# Side-chain requirements of a minibinder for a winged helix-turn-helix protein

Target, a winged helix-turn-helix DNA-binding protein (possibly one domain of it) from an unclassified Curtobacterium: MIRRHSKKALSLTDPSNLTPSLDALASLAKLPAAKIVRYLVEHPNSYYGQIQEATEIPTASVTRYLQDLEANGIITGDLPVDARRGRSVRYSVQADYITATLERIRAELLDGE

Starting design, a 65-residue minibinder: QSYSLSEIERMVREFVRELVEEDSDYSREEIQGLALYFFQQMFPGVPESEARALIDQVIDRVENQ

Predicted structure:
């Protein structure tokens, strides 16, 4: 059964609820970032050094990708920022957030919801 | 693992040099932010104000070589 649906125009001048989802997608849409996320799916709760060693991404680059992925909620550390003193952080993937983000983008762009 | 101050300075200098010497046109503010993130992952026991001061000193030295 094929349904016609009303398209909602995506306003590029209106910083809507979709902007954080698009930023999160952009953080993932680079091969090195995807490599980091795939590693963390296979090896949850890994440290910075383990990620860098396994992915072989140069130190400055892996730092940029990790910072961006964390800032956009794709990965998270197991310690709050104020509890990281003297302790190394372990990273894990926010899988439910990724799924919800991708579905929100899909729904808005294809279904107009 | 604990690091001496000279080891910390060297590691931060190598990180900043890598950023400056790659093909990126990073502003000073961008270098500071990335270096601080790196610093906090590697040396989490150092207060942020001290990390920022060291990073600024390192950036100045790298830009003067």
């Amino acid at each position: 059964m094929i349904r016609r649906h009303s398209k909602k125009a995506l306003s590029l001048t209106d910083p809507s609820n979709l902007t954080p989802s698009l930023d999160a997608l952009a953080s993932l849409a680079k091969l090195p970032a995807a490599k980091i996320v795939r590693y963390l799916v296979e090896h949850p709760n890994s440290y910075y050094g383990q990620i860098q060693e396994a992915t072989e991404i140069p130190t400055a680059s892996v730092t940029r990708y990790l910072q961006d992925l964390e800032a956009n909620g794709i990965i998270t550390g197991d310690l709050p920022v104020d509890a990281r003193r003297g302790r190394s952080v372990r990273y894990s993937v926010q899988a439910d957030y990724i799924t919800a983000t991708l579905e929100r983008i899909r729904a808005e762009l294809l279904d107009g919801e | 693992q604990s690091y001496s101050l000279s080891e910390i300075e060297r590691m931060v200098r190598e990180f900043v040099r890598e950023l400056v010497e790659e093909d990126s046109d990073y502003s000073r503010e961008e270098i500071q932010g990335l270096a601080l993130y790196f610093f906090q992952q590697m040396f989490p026991g150092v207060p942020e104000s001290e990390a920022r001061a060291l990073i600024d000193q390192v950036i100045d030295r790298v830009e003067n070589q």

The site on the target comprises the helical residues Tyr48, Thr59, Ala60, Ser61, Thr63, Arg64, Leu66, Gln67 and Glu70, the strand residue Tyr91, and a loop from Arg84 to Val89. All structures here are computed rather than measured, so every effect on binding is a prediction. The starting design has no reliably modelled position on the target. Mutations always refer to the binder.

## 1. Gln41Asn

Gln41Asn, in helix 2, is predicted to be highly beneficial. The binder now settles on the site, with Asn41 lying against target Tyr48, hydrogen bonding to target Tyr91, and bonding through its backbone to target Ser88. Asparagine is one methylene shorter than glutamine, which may put its amide at the right distance from the tyrosine hydroxyl. This candidate becomes the best design so far.

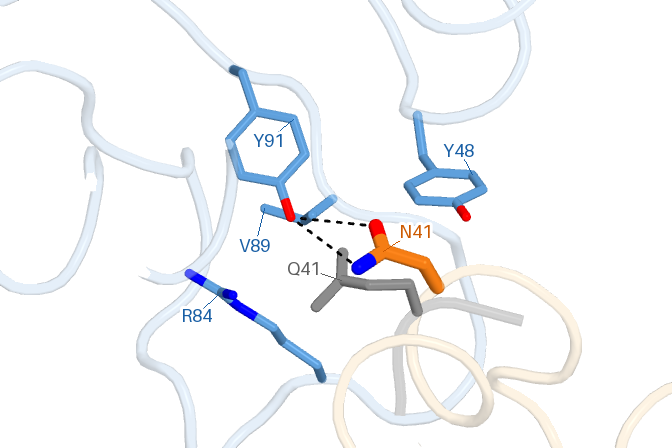
Gln41Asn near target Tyr48, Arg84, Val89 and Tyr91, with the old side chain gray, the new one orange and target residues blue. Throughout, dashed lines are the polar contacts of just the one model drawn; the text goes by what most predictions agree on, which may be fewer bonds.

## 2. Phe15Ser and Leu34Asn

With Phe15Ser in helix 1 and Leu34Asn in helix 2, computed binding goes down sharply. Phe15 normally covers target Thr59, Ala60 and Thr63, while Leu34 rests on target Thr63 and Arg64. The candidate cannot be placed reliably, probably because smaller polar groups bury this surface poorly, although the two effects cannot be separated.

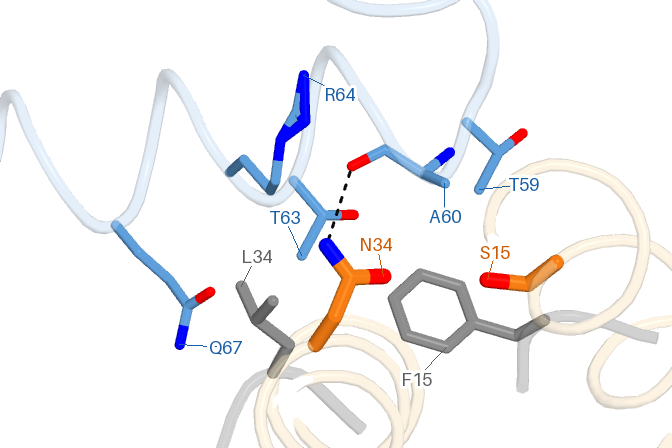
Leu34Asn and Phe15Ser beside target Thr59, Ala60, Thr63, Arg64 and Gln67.

## 3. Asn41His

Asn41His is predicted to be severely damaging. The contacts of Asn41 with target Tyr48, Ser88 and Tyr91 give way to an uncertain binding mode. Histidine can also hydrogen bond, but its ring is larger and presents its nitrogens differently, so polarity alone seems insufficient. Asn41 stays.

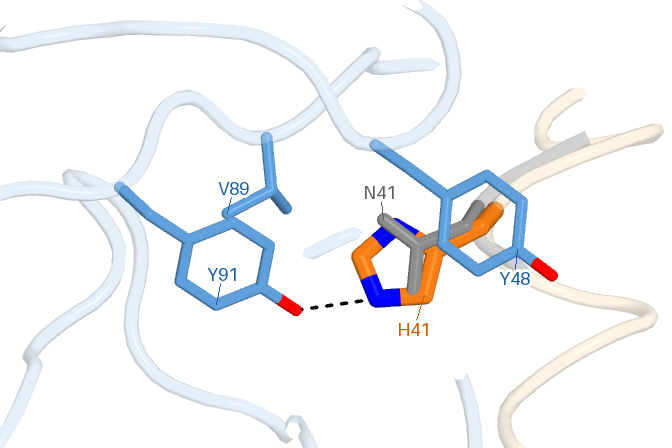
Asn41His with target Tyr48, Val89 and Tyr91.

## 4. Tyr37Ser

Tyr37Ser, in helix 2, is far inferior by the score. Tyr37 lies across target Thr63, Leu66 and Gln67 and hydrogen bonds to target Glu70 and Tyr91, whereas the serine candidate has no dependable placement. Serine keeps a hydroxyl but presumably cannot reach those partners or replace the ring's surface.

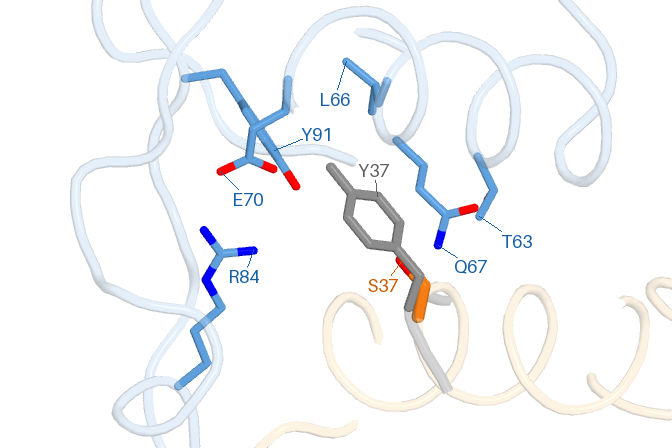
Tyr37Ser among target Thr63, Leu66, Gln67, Glu70, Arg84 and Tyr91.

## 5. Phe15Asn, Glu18Ile and Pro44Asn

Together, Phe15Asn, Glu18Ile and Pro44Asn are predicted to be strongly deleterious, and no clear complex emerges. They alter the ring over target Thr59, Ala60 and Thr63, a helix 1 contact with target Ala60, and a loop proline that sits against target Arg87 and Ser88 and forms a main-chain hydrogen bond with target Gly86. Any of the three could be responsible.

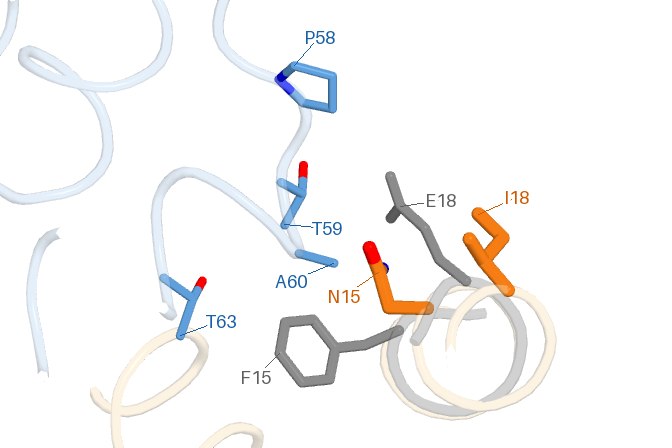
Phe15Asn and Glu18Ile, laid onto the earlier design's pose, near target Pro58, Thr59, Ala60 and Thr63.

## 6. Phe15Leu and Asn41Val

Phe15Leu with Asn41Val makes computed binding go down steeply. Leu15 still meets target Thr59 and Ala60 but not Thr63. Val41 keeps target Tyr48 but loses the hydrogen bonds to target Ser88 and Tyr91. Binder Tyr26 and Pro44 also stop packing against target Arg64 and Ser88, respectively. These smaller hydrophobic residues appear to preserve only part of the fit.

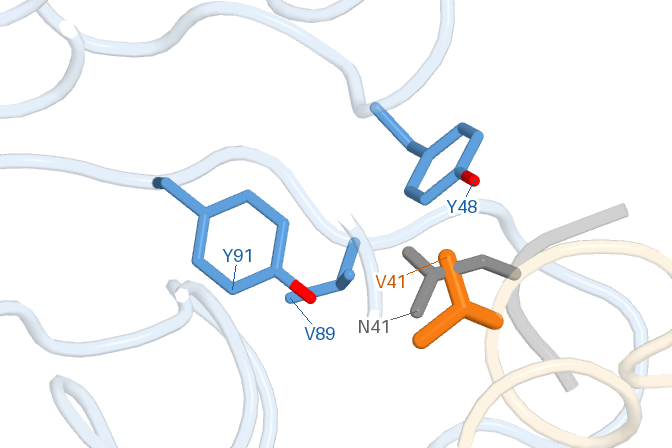
Asn41Val next to target Tyr48, Val89 and Tyr91.

## 7. Glu18Tyr

On its own, Glu18Tyr is predicted to be very damaging. Glu18 rests against target Ala60, and with tyrosine the binder's position becomes uncertain. A bulky, neutral ring may suit this spot less well than a flexible acid, though that contact alone does not explain so large an effect.

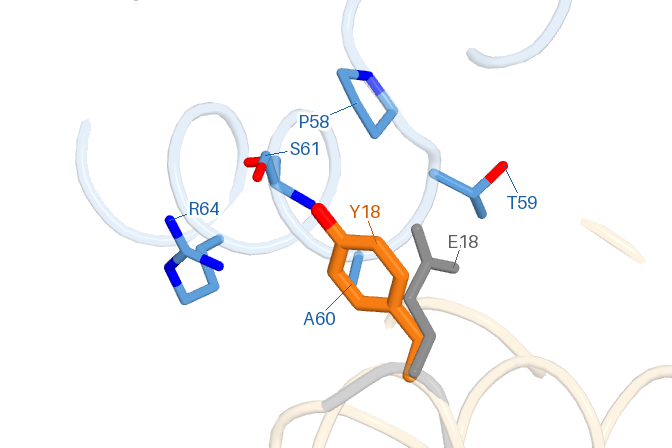
Glu18Tyr, laid onto the earlier design's pose, near target Pro58, Thr59, Ala60, Ser61 and Arg64.

## 8. Leu34Gln

The Leu34Gln candidate is markedly inferior by the score. Leucine's contacts with target Thr63 and Arg64 give way to an unresolved binding mode. The threonine methyl and the arginine's aliphatic stem offer nonpolar surface, which an amide probably complements poorly. This agrees with candidate 2 and isolates the position.

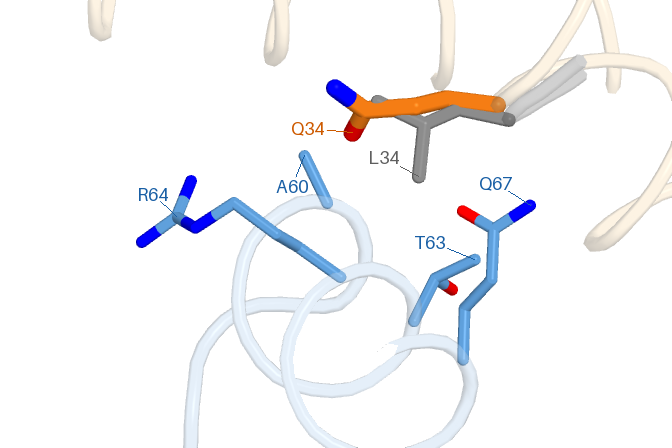
Leu34Gln facing target Ala60, Thr63, Arg64 and Gln67.

## 9. Gly33Ser and Glu48Asp

Gly33Ser in helix 2, combined with Glu48Asp in helix 3, is predicted to be advantageous. Gly33 only grazes target Gln67, whereas Ser33 hydrogen bonds to it through both backbone and side chain. Binder residue 48 has no lasting target contact in either form. Serine is therefore the likelier contributor, but neither mutation is tested alone. Both are carried forward in the new best design so far.

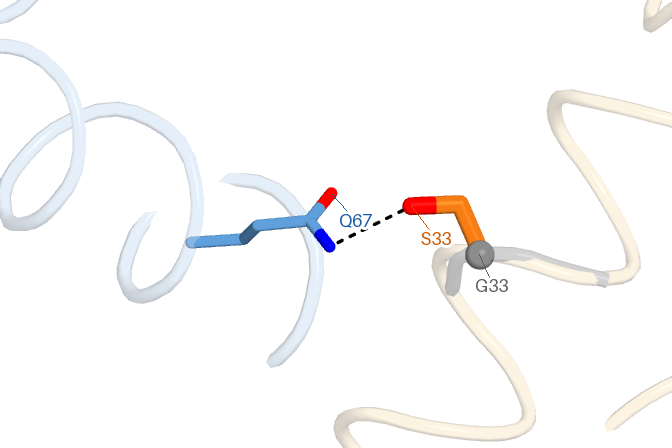
Gly33Ser beside target Gln67.

## 10. Phe15His, Glu18Asp and Leu34Phe

Computed binding goes down greatly when Phe15His, Glu18Asp and Leu34Phe are combined, and the interface is no longer well defined. In the best design so far, Glu18 hydrogen bonds to the backbone of target Thr59 and Ala60, and Leu34 touches target Thr63, Arg64 and Gln67. Aspartate may fall short, phenylalanine may crowd its neighbours, and histidine may be too polar to replace Phe15.

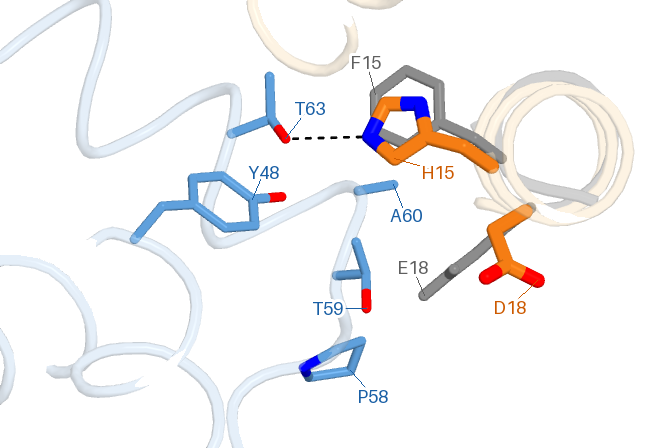
Phe15His and Glu18Asp near target Tyr48, Pro58, Thr59, Ala60 and Thr63.

## 11. Glu18Gln and Asn41Ile

The pair Glu18Gln and Asn41Ile is predicted to be highly deleterious, and leaves the binder without a trustworthy position. Glutamine keeps the length of Glu18 but lacks its charge, which could weaken bonding to the target backbone at Thr59 and Ala60. Isoleucine has no polar group for target Tyr91. Either loss could account for the result.

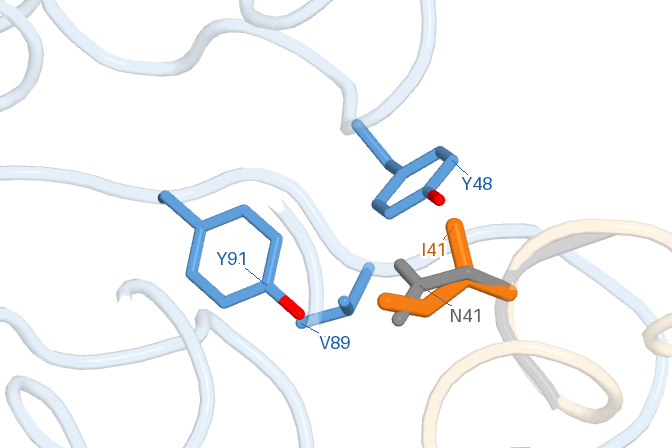
Asn41Ile, laid onto the earlier design's pose, with target Tyr48, Val89 and Tyr91.

## 12. Tyr37Trp

By the score, Tyr37Trp is much inferior. No convincing complex is modelled, although the residue remains aromatic. Tryptophan is wider and lacks the hydroxyl that bonds to target Glu70 and Tyr91. Taken with the serine result, this suggests that the site needs both the shape of tyrosine and its polar tip.

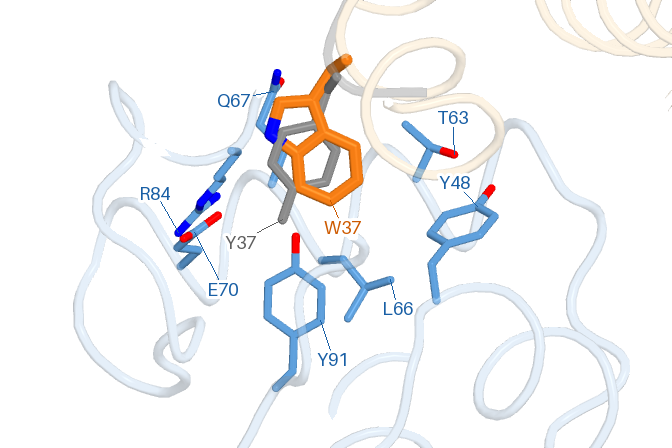
Tyr37Trp surrounded by target Tyr48, Thr63, Leu66, Gln67, Glu70, Arg84 and Tyr91.

## 13. Leu19Met, Leu34Ser and Tyr37Ala

Leu19Met, Leu34Ser and Tyr37Ala are jointly predicted to be severely damaging. Docking becomes unreliable, plausibly because serine and alanine strip away much of the helix 2 surface that covers target Thr63, Arg64, Leu66 and Gln67. Little can be concluded about Leu19, which touches target Ala60 from helix 1.

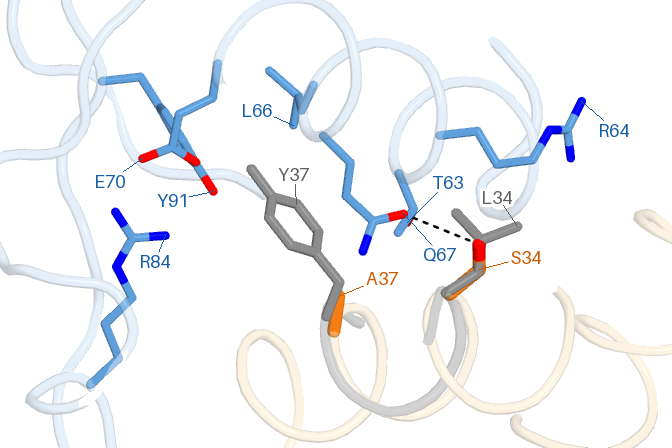
Tyr37Ala and Leu34Ser opposite target Thr63, Arg64, Leu66, Gln67, Glu70 and Tyr91.

## 14. Met42Val

Met42Val, in helix 2, is predicted to be neutral. Both side chains lean on target Tyr48, suggesting that this contact accepts nonpolar groups of different shapes. With no clear gain, Met42 is retained.

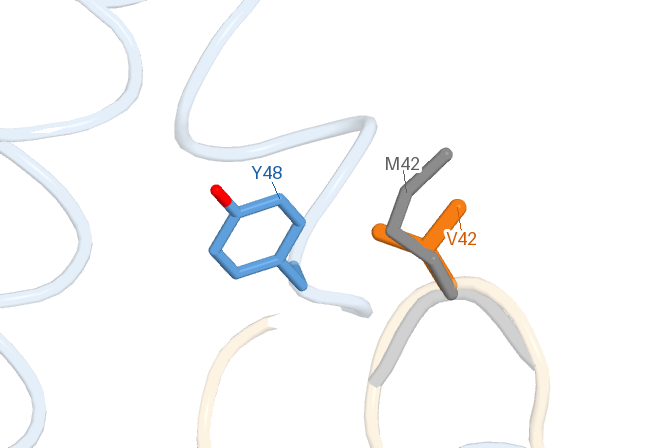
Met42Val against target Tyr48.

## 15. Leu19Phe, Glu22Pro and Tyr37Gln

After Leu19Phe, Glu22Pro and Tyr37Gln, computed binding goes down substantially and the binder's location is unclear. Glu22 normally hydrogen bonds to target Ser61 and forms a salt bridge with target Arg64. Proline can do neither and may distort helix 1. The candidate also loses the Tyr37 ring and adds bulk beside target Ala60, so no single cause can be assigned.

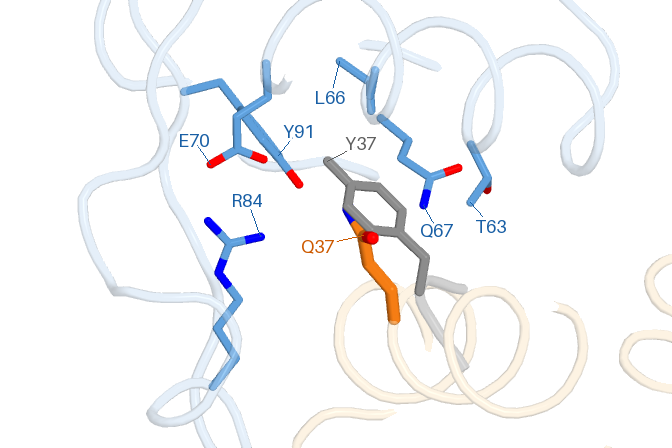
Tyr37Gln near target Thr63, Leu66, Gln67, Glu70, Arg84 and Tyr91.

## 16. Phe38Met

Phe38Met, in helix 2, is predicted to be strongly deleterious. Phe38 fits against target Tyr48 and Thr59, whereas methionine only brushes target Tyr48 and Thr63. Both residues are hydrophobic, so the broad, rigid face of the ring is probably what matters.

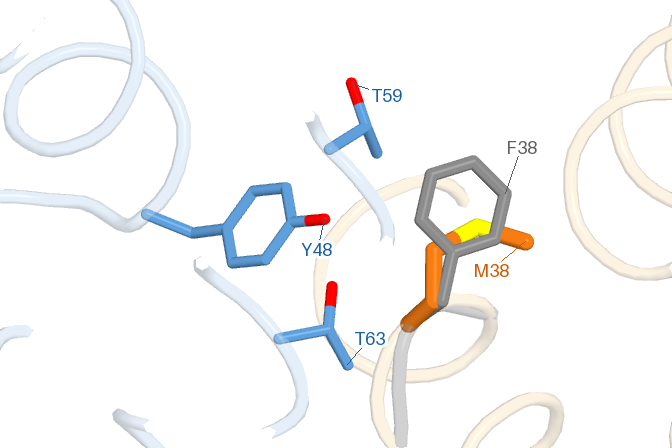
Phe38Met with target Tyr48, Thr59 and Thr63.

## 17. Gln1Asn

At the N-terminus, Gln1Asn is predicted to be tolerated, with essentially no change. Neither residue engages the target consistently, which fits the result. The mutation is not carried forward.

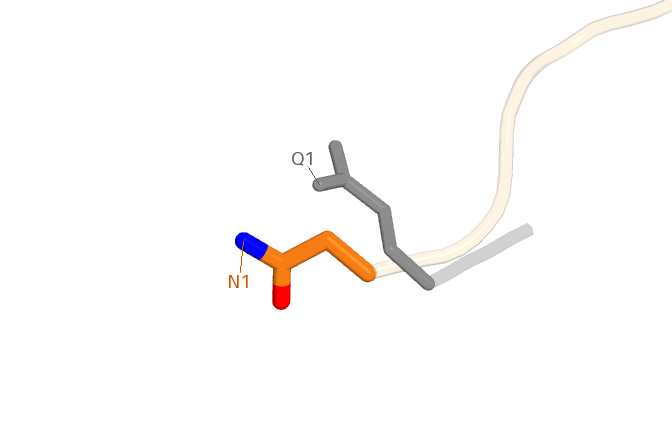
Gln1Asn, with no target residue close enough to be drawn.

## 18. Tyr26Asn, Gly45Asp and Gln65Glu

The candidate carrying Tyr26Asn, Gly45Asp and Gln65Glu, all outside the helices, is superior by the score. Tyr26 lies against target Arg64 and hydrogen bonds to it, but Asn26 makes only glancing contact. Residue 45 skims target Gly86 before and after, and residue 65 has no persistent contact. These contacts do not explain the gain, although added negative charge might complement the site's arginines. All three mutations are kept.

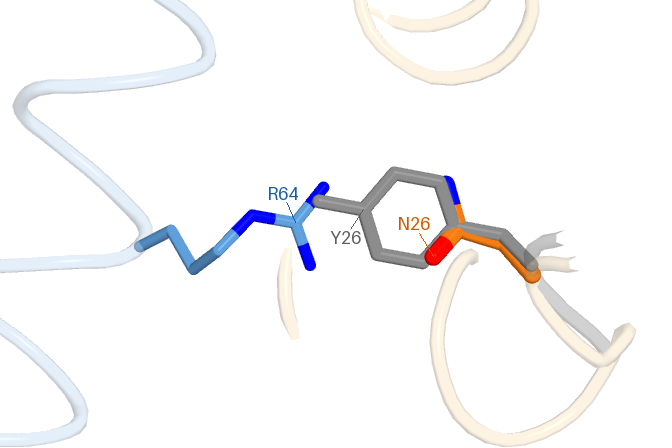
Tyr26Asn beside target Arg64.

## Final design and requirements of the site

Candidate 18 is the best design overall: QSYSLSEIERMVREFVRELVEEDSDNSREEIQSLALYFFQNMFPDVPDSEARALIDQVIDRVENE

It carries Tyr26Asn, Gly33Ser, Gln41Asn, Gly45Asp, Glu48Asp and Gln65Glu. Its interface is modelled with confidence, and its predicted binding is far better than that of the starting design.

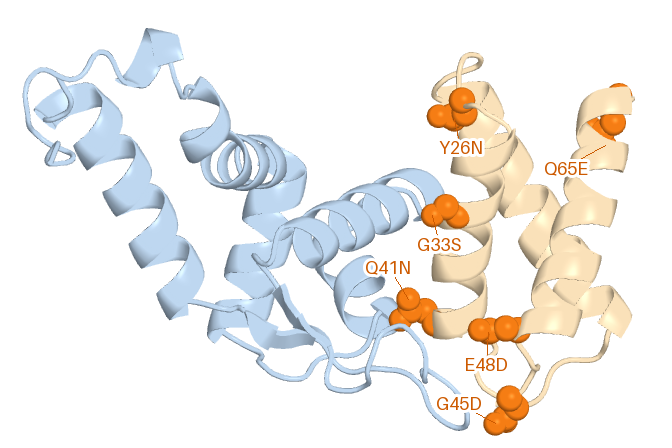
The final complex, with the target pale blue, the binder pale orange and side chains that differ from the start as orange spheres.

On binder helix 2, the predictions favor leucine at 34 over target Thr63 and Arg64, tyrosine at 37 reaching target Glu70 and Tyr91, phenylalanine at 38 against target Tyr48 and Thr59, and asparagine at 41 bonding to target Tyr91. Single mutations support each choice. Position 42 accepts methionine or valine, and serine at 33 probably helps by bonding to target Gln67.

On helix 1, they favor glutamate at 18, bonded to the backbone of target Ala60. The best design also keeps Phe15 and Leu19 as nonpolar cover around target Ala60, Glu22 paired with target Arg64, and Pro44 against the target loop, although these four are changed only in combinations.

The predictions argue against a polar residue at 34, a smaller or larger one at 37, loss of the ring at 38, and tyrosine at 18. At 41, even glutamine and histidine are disfavored, which suggests that side-chain length and shape matter as much as the ability to hydrogen bond.